# Fitting a nanobody to a polar surface of Haemonchus galectin

The site considered here, on a galectin from Haemonchus (possibly a single domain of it), mixes acidic and basic side chains with small nonpolar patches across strands and loops. A binder must repay the cost of stripping water from these polar groups while fitting the surface between them.

Target sequence: MFGGATSSSVEAFNVTTPNEVIVPDFNNGRRLRVVVVPLTTGDRFEINLRTHSETAMHFNPRFDEDTVVFNSTSGGDWQNEERVQMPFHRERVYTIEFVGQYGKIQTLINGVIFHDFNERLPSHEIRAIAMDGAVHIHSVIYV

Starting nanobody: QVQLVESGGGLVQPGRSLRLSCAASGYKISNSFNAWYRQAPGKQRELVASIGFFGTTKYADSVKGRFTISRDNGKNTVYLQMNSLKPEDTAVYYCNVNFKEYWGQGTQVTVSS

Modelled complex:
């Protein structure tokens, strides 16, 4: 276990949904690592990288559409969707990582680049990772 | 300045219904996690119902099948429809926006004969 007085590190285990985990800073080169198991039932789950008032990046696997939807909000309104082929099977363990990189947020699944999402809101304003839906969240770690 | 105003509470007989409203200003609820919590005297505040960013709803086991959370994005308002009320539902009900960040002042619900 990583001990320290700094607010810049985060470890959370067995996170119930819906929930959020506070991220004290979201900087280039650091990553949010979420270990998940999609449930046997339910249509969708979501992981949202949140500022105080907006969703900087919405990550939304939809089993009912066989698609992962990425999006953001502006003024509280959803913007253009970016759609990518579903990589997840139910009841399998996946490590999902979100990494800020030079004007984009990169998503990796099990260490392999899945999607690059061009920033629409400044990534350094991300303050939380919110999680909900048909998913078990084994862990959230900010490394 | 975010403000959340709860209304619709009151004294009601067991088996009856109430609808709570939470009107938000200074914050657009469609872009957030919204929830109703309740707190009975001497108890910790507990989650009753939640509605996620895309409208996914979840409920405490004690209220499933009786309570329904919803929202009207056009009115920037979250609702809790409470049917088949029991004395055990007596509590102050709090509206919550954005994962425990913003709270209303609460509305009392009392279920008794």
């Amino acid at each position: 276990m990583f001990g320290g007085a700094t607010s810049s590190s985060v470890e959370a285990f067995n996170v119930t949904t819906p929930n959020e985990v506070i991220v004290p800073d979201f900087n280039n080169g650091r990553r949010l690592r979420v270990v998940v198991v999609p449930l046997t039932t339910g249509d969708r789950f979501e992981i949202n990288l949140r500022t105080h008032s907006e969703t900087a990046m919405h990550f939304n696997p939809r089993f009912d559409e066989d698609t992962v939807v990425f999006n953001s909000t502006s003024g509280g309104d959803w913007q253009n969707e970016e759609r990518v082929q579903m990589p997840f099977h139910r009841e399998r363990v996946y490590t999902i990582e979100f990494v800020g990189q030079y004007g984009k947020i990169q998503t990796l699944i099990n260490g392999v680049i899945f999607h690059d999402f061009n920033e629409r809101l400044p990534s350094h304003e991300i303050r939380a990772i919110a999680m909900d839906g048909a998913v078990h969240i084994h862990s959230v770690i900010y490394v | 300045q975010v403000q959340l105003v709860e209304s619709g509470g009151g004294l009601v007989q067991p088996g009856r219904s109430l609808r709570l409203s939470c009107a938000a200003s200074g914050y657009k609820i469609s872009n957030s996690f919204n929830a109703w919590y309740r707190q009975a005297p001497g108890k910790q505040r507990e989650l009753v119902a939640s509605i996620g960013f895309f409208g996914t709803t979840k409920y405490a086991d004690s209220v499933k099948g009786r309570f329904t959370i919803s929202r009207d994005n056009g009115k920037n308002t979250v609702y809790l429809q409470m049917n088949s009320l029991k004395p055990e539902d007596t509590a102050v009900y709090y509206c919550n926006v954005n994962f425990k960040e913003y709270w209303g002042q609460g509305t009392q619900v009392t279920v008794s004969s």

All structures and outcomes described here are model predictions, not experimental measurements. Each round applies script-chosen mutations to the baseline, the best design so far. Numbering is sequential along each chain and follows no antibody scheme. Residues belong to the binder unless assigned to the target.

## Round 1: asparagine 31 to tyrosine, phenylalanine 99 to glycine

Asn31, in the binding loop CDR1, hydrogen-bonds to target Arg50, Ser53, Thr55 and Thr73. Phe99, in CDR3, covers target Pro18, Asn19, Glu20 and Ala130. Predicted binding is weaker, and no reliable pose emerges. Disrupted polar bonds or lost packing could each be responsible.

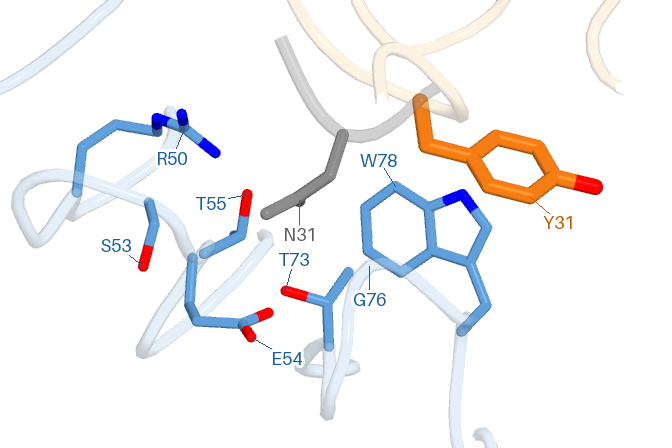
Asparagine 31 (gray) to tyrosine (orange), overlaid on the earlier pose, with target Arg50, Thr55 and Thr73 in blue. Each close-up shows one of several predicted models, with close polar atoms joined by dashes; only those that persist from model to model count as bonds in the text.

## Round 2: serine 30 to phenylalanine, phenylalanine 99 to leucine

Ser30 in CDR1 grazes target Gly76, while Phe99 lies against target Pro18 through Glu20. The variant comes out behind in the prediction. Its placement is uncertain, so contacts cannot explain why.

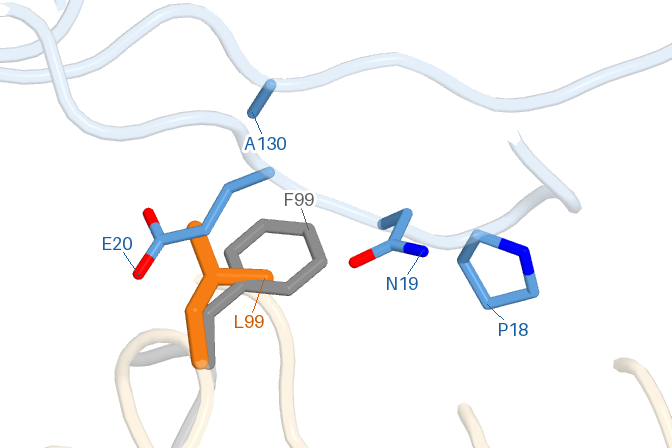
Phenylalanine 99 to leucine, overlaid near target Pro18, Asn19 and Glu20.

## Round 3: serine 30 to glycine, phenylalanine 33 to threonine, glycine 52 to leucine, lysine 58 to arginine

In CDR1, Ser30 brushes target Gly76 and Phe33 meets target Pro18. In CDR2, Gly52 skims target Asp132, with which Lys58 forms a salt bridge. The combination is predicted to be deleterious. Without a dependable pose, crowding by Leu52 is only one possibility.

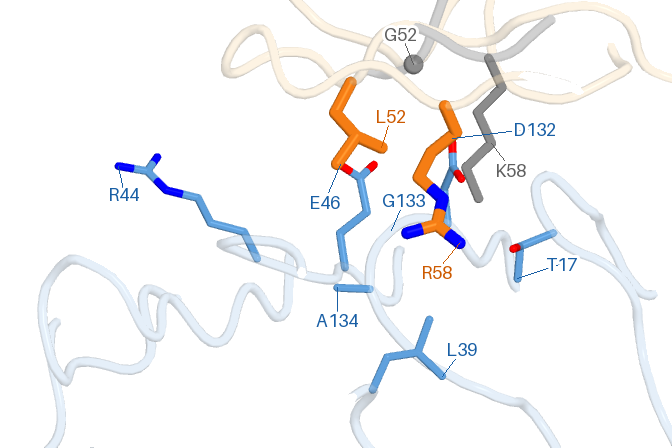
Lysine 58 to arginine and glycine 52 to leucine, near target Thr17 and Asp132.

## Round 4: tyrosine 27 to phenylalanine, serine 32 to asparagine

Tyr27 hydrogen-bonds to target Arg50, which its CDR1 neighbour Ser32 lightly contacts. The variant is a poorer predicted binder, with no settled orientation. Removing the tyrosine hydroxyl may cost that bond.

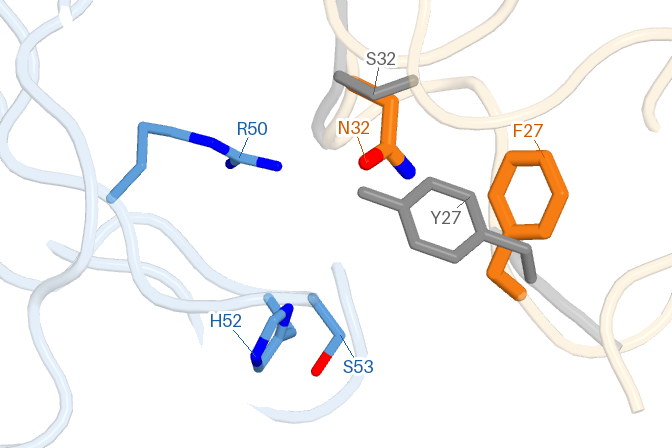
Tyrosine 27 to phenylalanine and serine 32 to asparagine, overlaid near target Arg50.

## Round 5: phenylalanines 54 and 99 to tyrosine

Phe54 in CDR2 rests on target His58 and Trp78, and Phe99 on the patch around target Asn19. This design is predicted to bind more weakly and cannot be placed reliably. One or both added hydroxyls may be hard to accommodate.

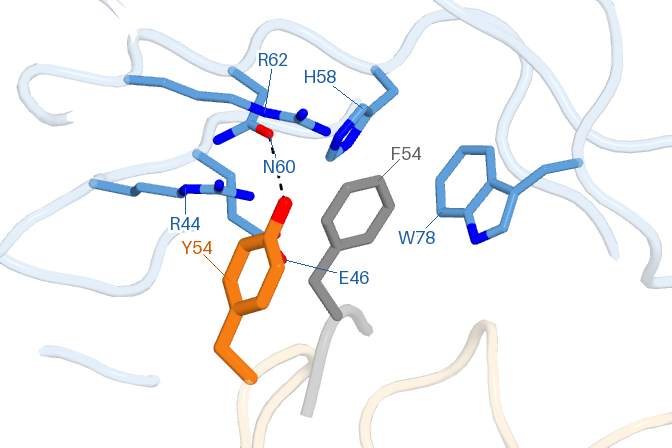
Phenylalanine 54 to tyrosine, near target His58 and Trp78.

## Round 6: phenylalanine 33 to tyrosine, phenylalanine 54 to leucine

Phe33 contacts target Pro18, and Phe54 target His58 and Trp78. Predicted binding is stronger, and both mutations enter the baseline. Tyr33 stays on target Pro18, while Leu54 lies against target Glu46. Asn31 exchanges hydrogen bonds with target Ser53 and Thr73 for ones with target Gly76 and Trp78. The smaller leucine may let the loops resettle, although neither mutation is tested alone.

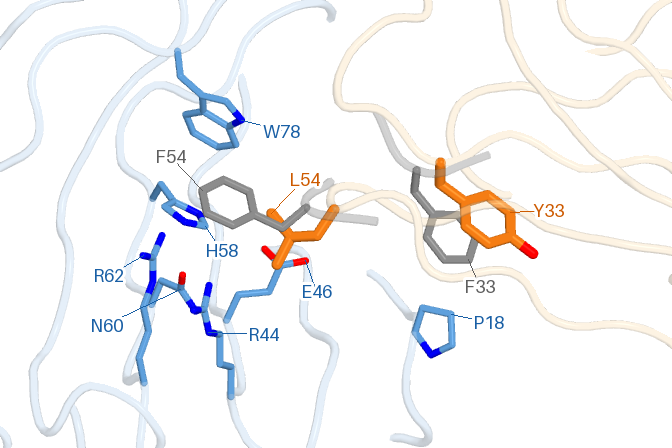
Phenylalanine 54 to leucine and phenylalanine 33 to tyrosine, near target Pro18, Glu46 and Trp78.

## Round 7: tyrosine 27 to isoleucine, leucine 54 to phenylalanine

Tyr27 hydrogen-bonds to target Arg50 and the target His52 backbone, and Leu54 touches target Glu46. The variant falls far behind in the prediction, leaving no trustworthy pose. Isoleucine cannot replace a hydroxyl, and the restored ring may undo the previous rearrangement.

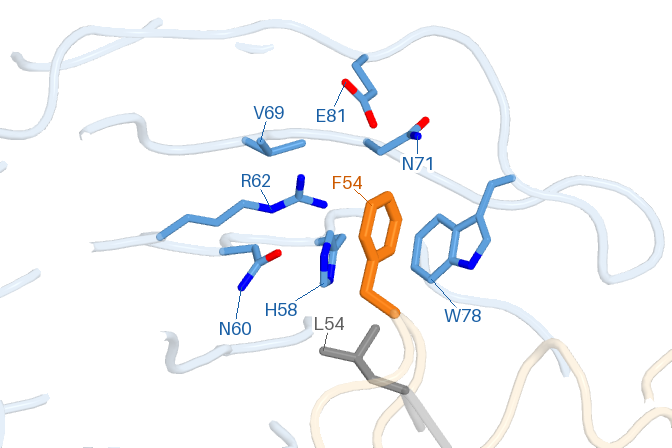
Leucine 54 to phenylalanine, near target His58, Asn60 and Trp78.

## Round 8: tyrosine 33 to aspartate, phenylalanine 99 to tyrosine

Both original rings contact target Pro18, and Phe99 also reaches target Asn19 and Glu20. Predicted binding is much weaker, and the geometry is unresolved. Aspartate plausibly makes a poor partner for proline's nonpolar ring.

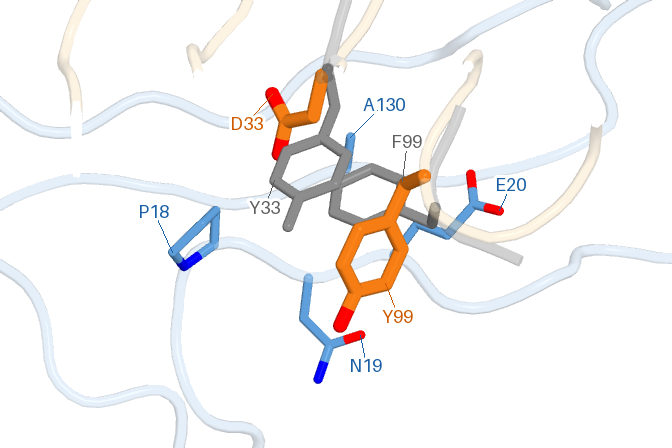
Phenylalanine 99 to tyrosine and tyrosine 33 to aspartate, overlaid near target Pro18 and Glu20.

## Round 9: phenylalanine 53 to serine, threonine 56 to serine, phenylalanine 99 to isoleucine, lysine 100 to aspartate

Phe53 in CDR2 lies across target Glu46, Arg50 and Ala130, and Phe99 across target Pro18 through Glu20. Thr56 and Lys100 lack persistent contacts. The variant is predicted to bind far more tightly and becomes the baseline.

Ser53 now hydrogen-bonds to target Glu46. The backbones of Ser53, Gly55 and Ser56 bond to target Asp132, as does the Ser56 hydroxyl. Ile99 fits against target Glu20 and Ile22, with backbone bonds to target Glu20 and Arg127, while Asp100 only grazes target Ile22. Tyr33 extends over target Asn19 and Glu20. Small polar residues probably let CDR2 approach and satisfy the carboxylates, but credit belongs to the set as a whole.

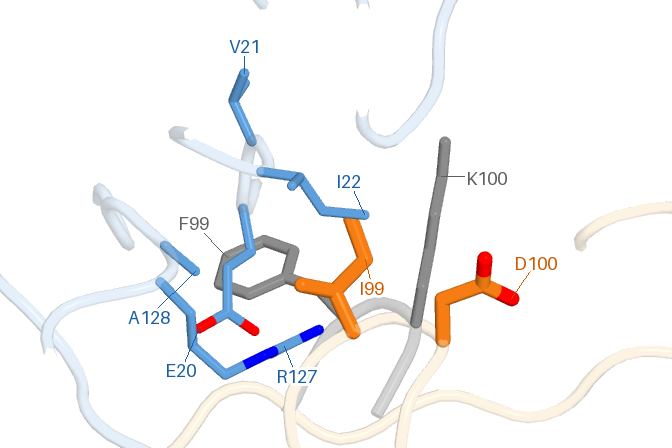
Phenylalanine 99 to isoleucine and lysine 100 to aspartate, with the old binder overlaid on the new pose near target Glu20, Ile22 and Arg127.

## Round 10: isoleucine 29 to leucine, asparagine 98 to glycine

Ile29 in CDR1 has no lasting target contact. Asn98 in CDR3 bonds to the backbone of target Thr51 and His52, and through its own backbone to target Arg127. The pair is predicted to be beneficial and is carried forward. Gly98 keeps the bond to target Arg127, and Ile99 gains target Val21, although Ser56 and Ile99 each lose a backbone bond and Lys28 its salt bridge to target Asp77. Glycine's flexibility may help seat CDR3, or Leu29 may act indirectly.

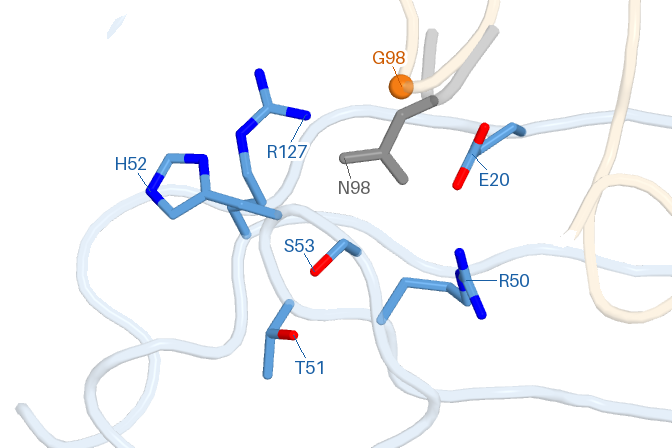
Asparagine 98 to glycine, near target Thr51, His52 and Arg127.

## Round 11: serine 32 to aspartate, glycine 98 to proline

Ser32 skims target Arg50, and the Gly98 backbone bonds to target Arg127. The result is a far poorer predicted binder. Asp32 gains a salt bridge to target Arg50 but sits near the like charge of target Glu20. Pro98 presses on that glutamate, and Ile99 leaves its patch for target His52 and Arg127. Repulsion, loop distortion or both probably outweigh the new ion pair.

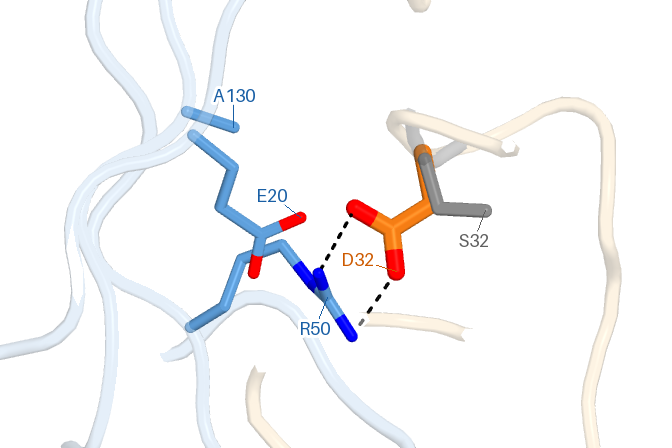
Serine 32 to aspartate, near target Glu20 and Arg50.

## Round 12: serine 53, leucine 54, glycine 98 and isoleucine 99 to phenylalanine

Ser53 and Leu54 engage target Glu46 and Asp132, Gly98 holds target Arg127, and Ile99 covers target Glu20 through Ile22. Predicted binding is far weaker. All the rings find contacts, but in a different pose without the hydrogen bonds these positions made. Bulk appears a poor substitute for polar fit.

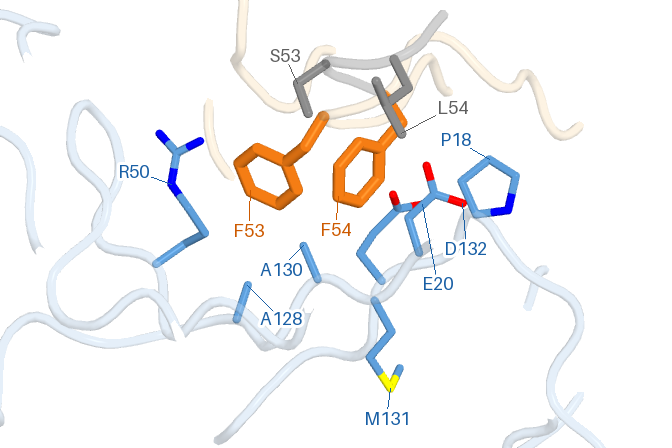
Leucine 54 and serine 53 to phenylalanine, with the old binder overlaid on the new pose near target Ala130 and Asp132.

## Round 13: tyrosine 33 to valine, isoleucine 99 to aspartate

Together, Tyr33 and Ile99 cover target Pro18 through Ile22. The mutations are predicted to be strongly deleterious. Val33 no longer reaches target Pro18, and Asp99 retains only target Ile22. Reduced coverage and a charge against nonpolar surface are likely costs.

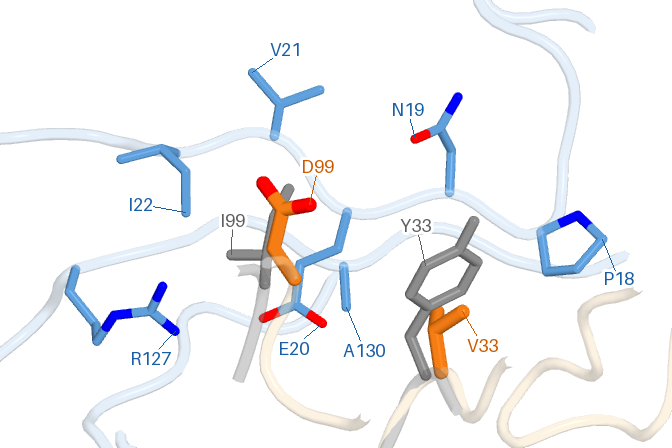
Isoleucine 99 to aspartate and tyrosine 33 to valine, near target Pro18 through Ile22.

## Round 14: glycine 98 to tyrosine, tyrosine 102 to proline

Gly98 bonds to target Arg127, while Tyr102 brushes target His52. This design comes out far behind in the prediction. Tyr98 bonds instead to the backbone of target Thr51 and His52, and Ile99 loses target Val21. Either the added bulk or the rigid proline may reshape CDR3.

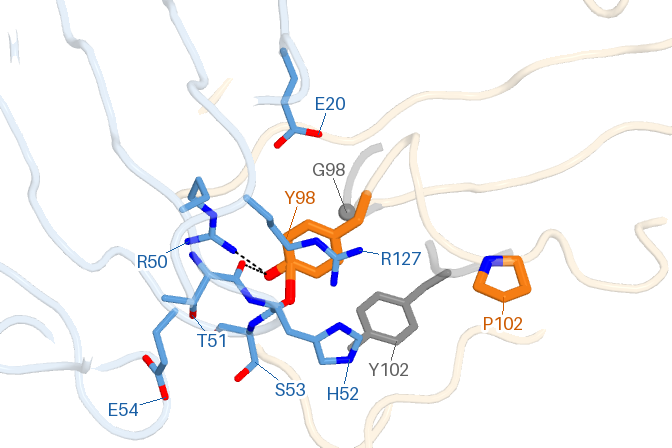
Glycine 98 to tyrosine and tyrosine 102 to proline, near target Thr51 and His52.

## Round 15: glycine 26 to threonine, tyrosine 27 to glutamate, tyrosine 33 to isoleucine, lysine 58 to phenylalanine

Gly26 grazes target Ser53, Tyr27 bonds to target Arg50, Tyr33 covers target Pro18 through Glu20, and Lys58 bonds to target Thr16 and Pro18. The variant is predicted to bind much more weakly, with no credible placement. Several anchors may be lost at once.

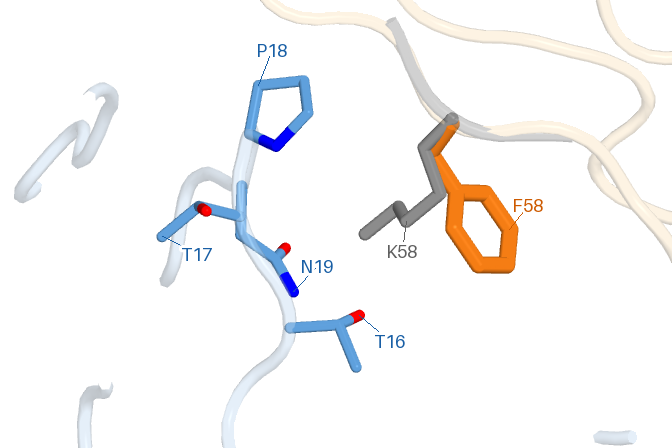
Lysine 58 to phenylalanine, overlaid near target Thr16 and Pro18.

## Round 16: tyrosine 33 to phenylalanine, glutamate 101 to glutamine

Tyr33 spans target Pro18 through Glu20. Glu101 in CDR3 hydrogen-bonds to target His52 and forms a salt bridge with target Arg127. Predicted binding is weaker. Both replacements keep their partners, with Gln101 trading the salt bridge for a hydrogen bond, while Lys28, Asn31 and Lys58 lose packing. This wider loosening may matter, but the cause is not isolated.

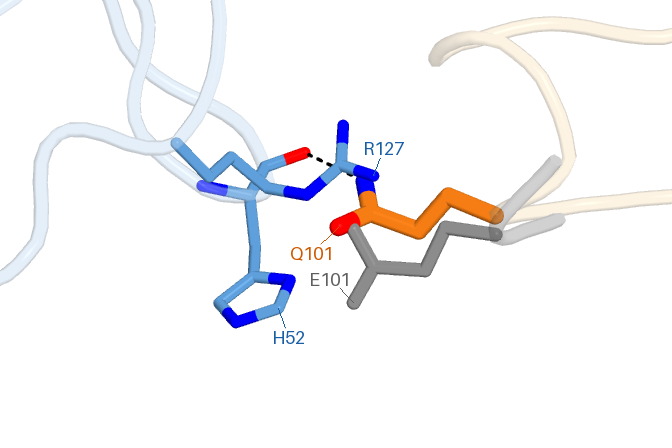
Glutamate 101 to glutamine, near target His52 and Arg127.

## Round 17: isoleucine 99 and glutamate 101 to leucine

Ile99 rests on target Glu20 through Ile22, and Glu101 engages target His52 and Arg127. The pair is predicted to be neutral, and the baseline stands. Each leucine keeps its predecessor's packing. The salt bridge therefore seems dispensable, unless Leu99 offsets its loss.

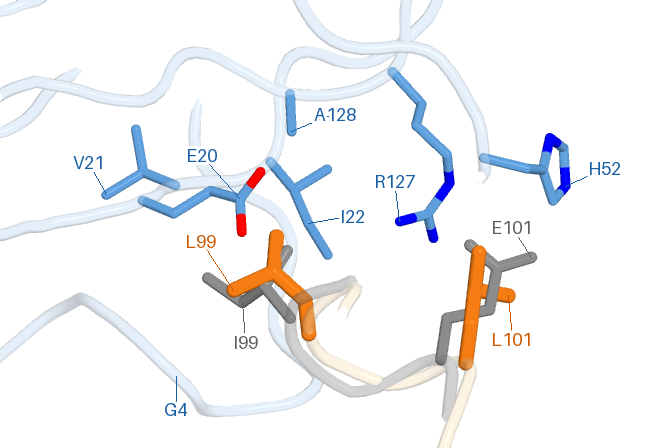
Isoleucine 99 and glutamate 101 to leucine, near target Ile22, His52 and Arg127.

## The resulting design and what the target favors

The best design comes from round 10 and is a far better predicted binder than the start, with a confidently modelled interface. It carries Leu29, Tyr33, Ser53, Leu54, Ser56, Gly98, Ile99 and Asp100.

Final sequence: QVQLVESGGGLVQPGRSLRLSCAASGYKLSNSYNAWYRQAPGKQRELVASIGSLGSTKYADSVKGRFTISRDNGKNTVYLQMNSLKPEDTAVYYCNVGIDEYWGQGTQVTVSS

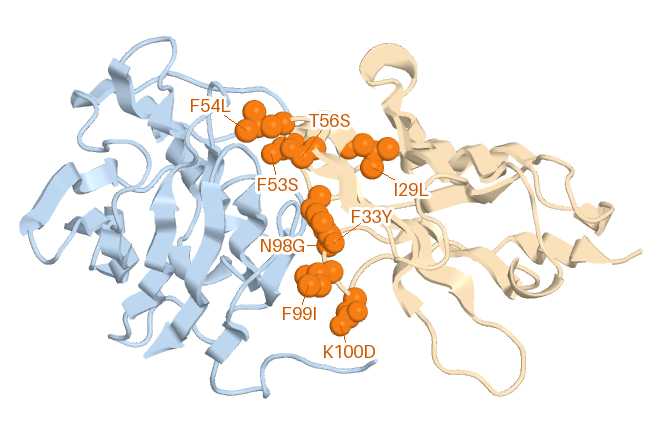
The final complex, with the target pale blue, the binder pale orange and mutated side chains as orange spheres.

Because mutations always come in groups, preferences at single positions are inferences. The predictions favor a CDR2 with small polar residues at 53 and 56 and leucine at 54, offering hydroxyls and backbone to target Glu46 and Asp132. Along target Pro18 through Ile22, they favor tyrosine at 33 and a branched aliphatic residue at 99, preceded by glycine at 98. Tyr27, Asn31 and Lys58 supply flanking hydrogen bonds, while 101 accepts glutamate or, alongside Leu99, leucine.

The predictions disfavor filling 53, 54, 98 and 99 with aromatic rings, introducing proline into CDR3, and placing aspartate at 32, 33 or 99, near target Glu20.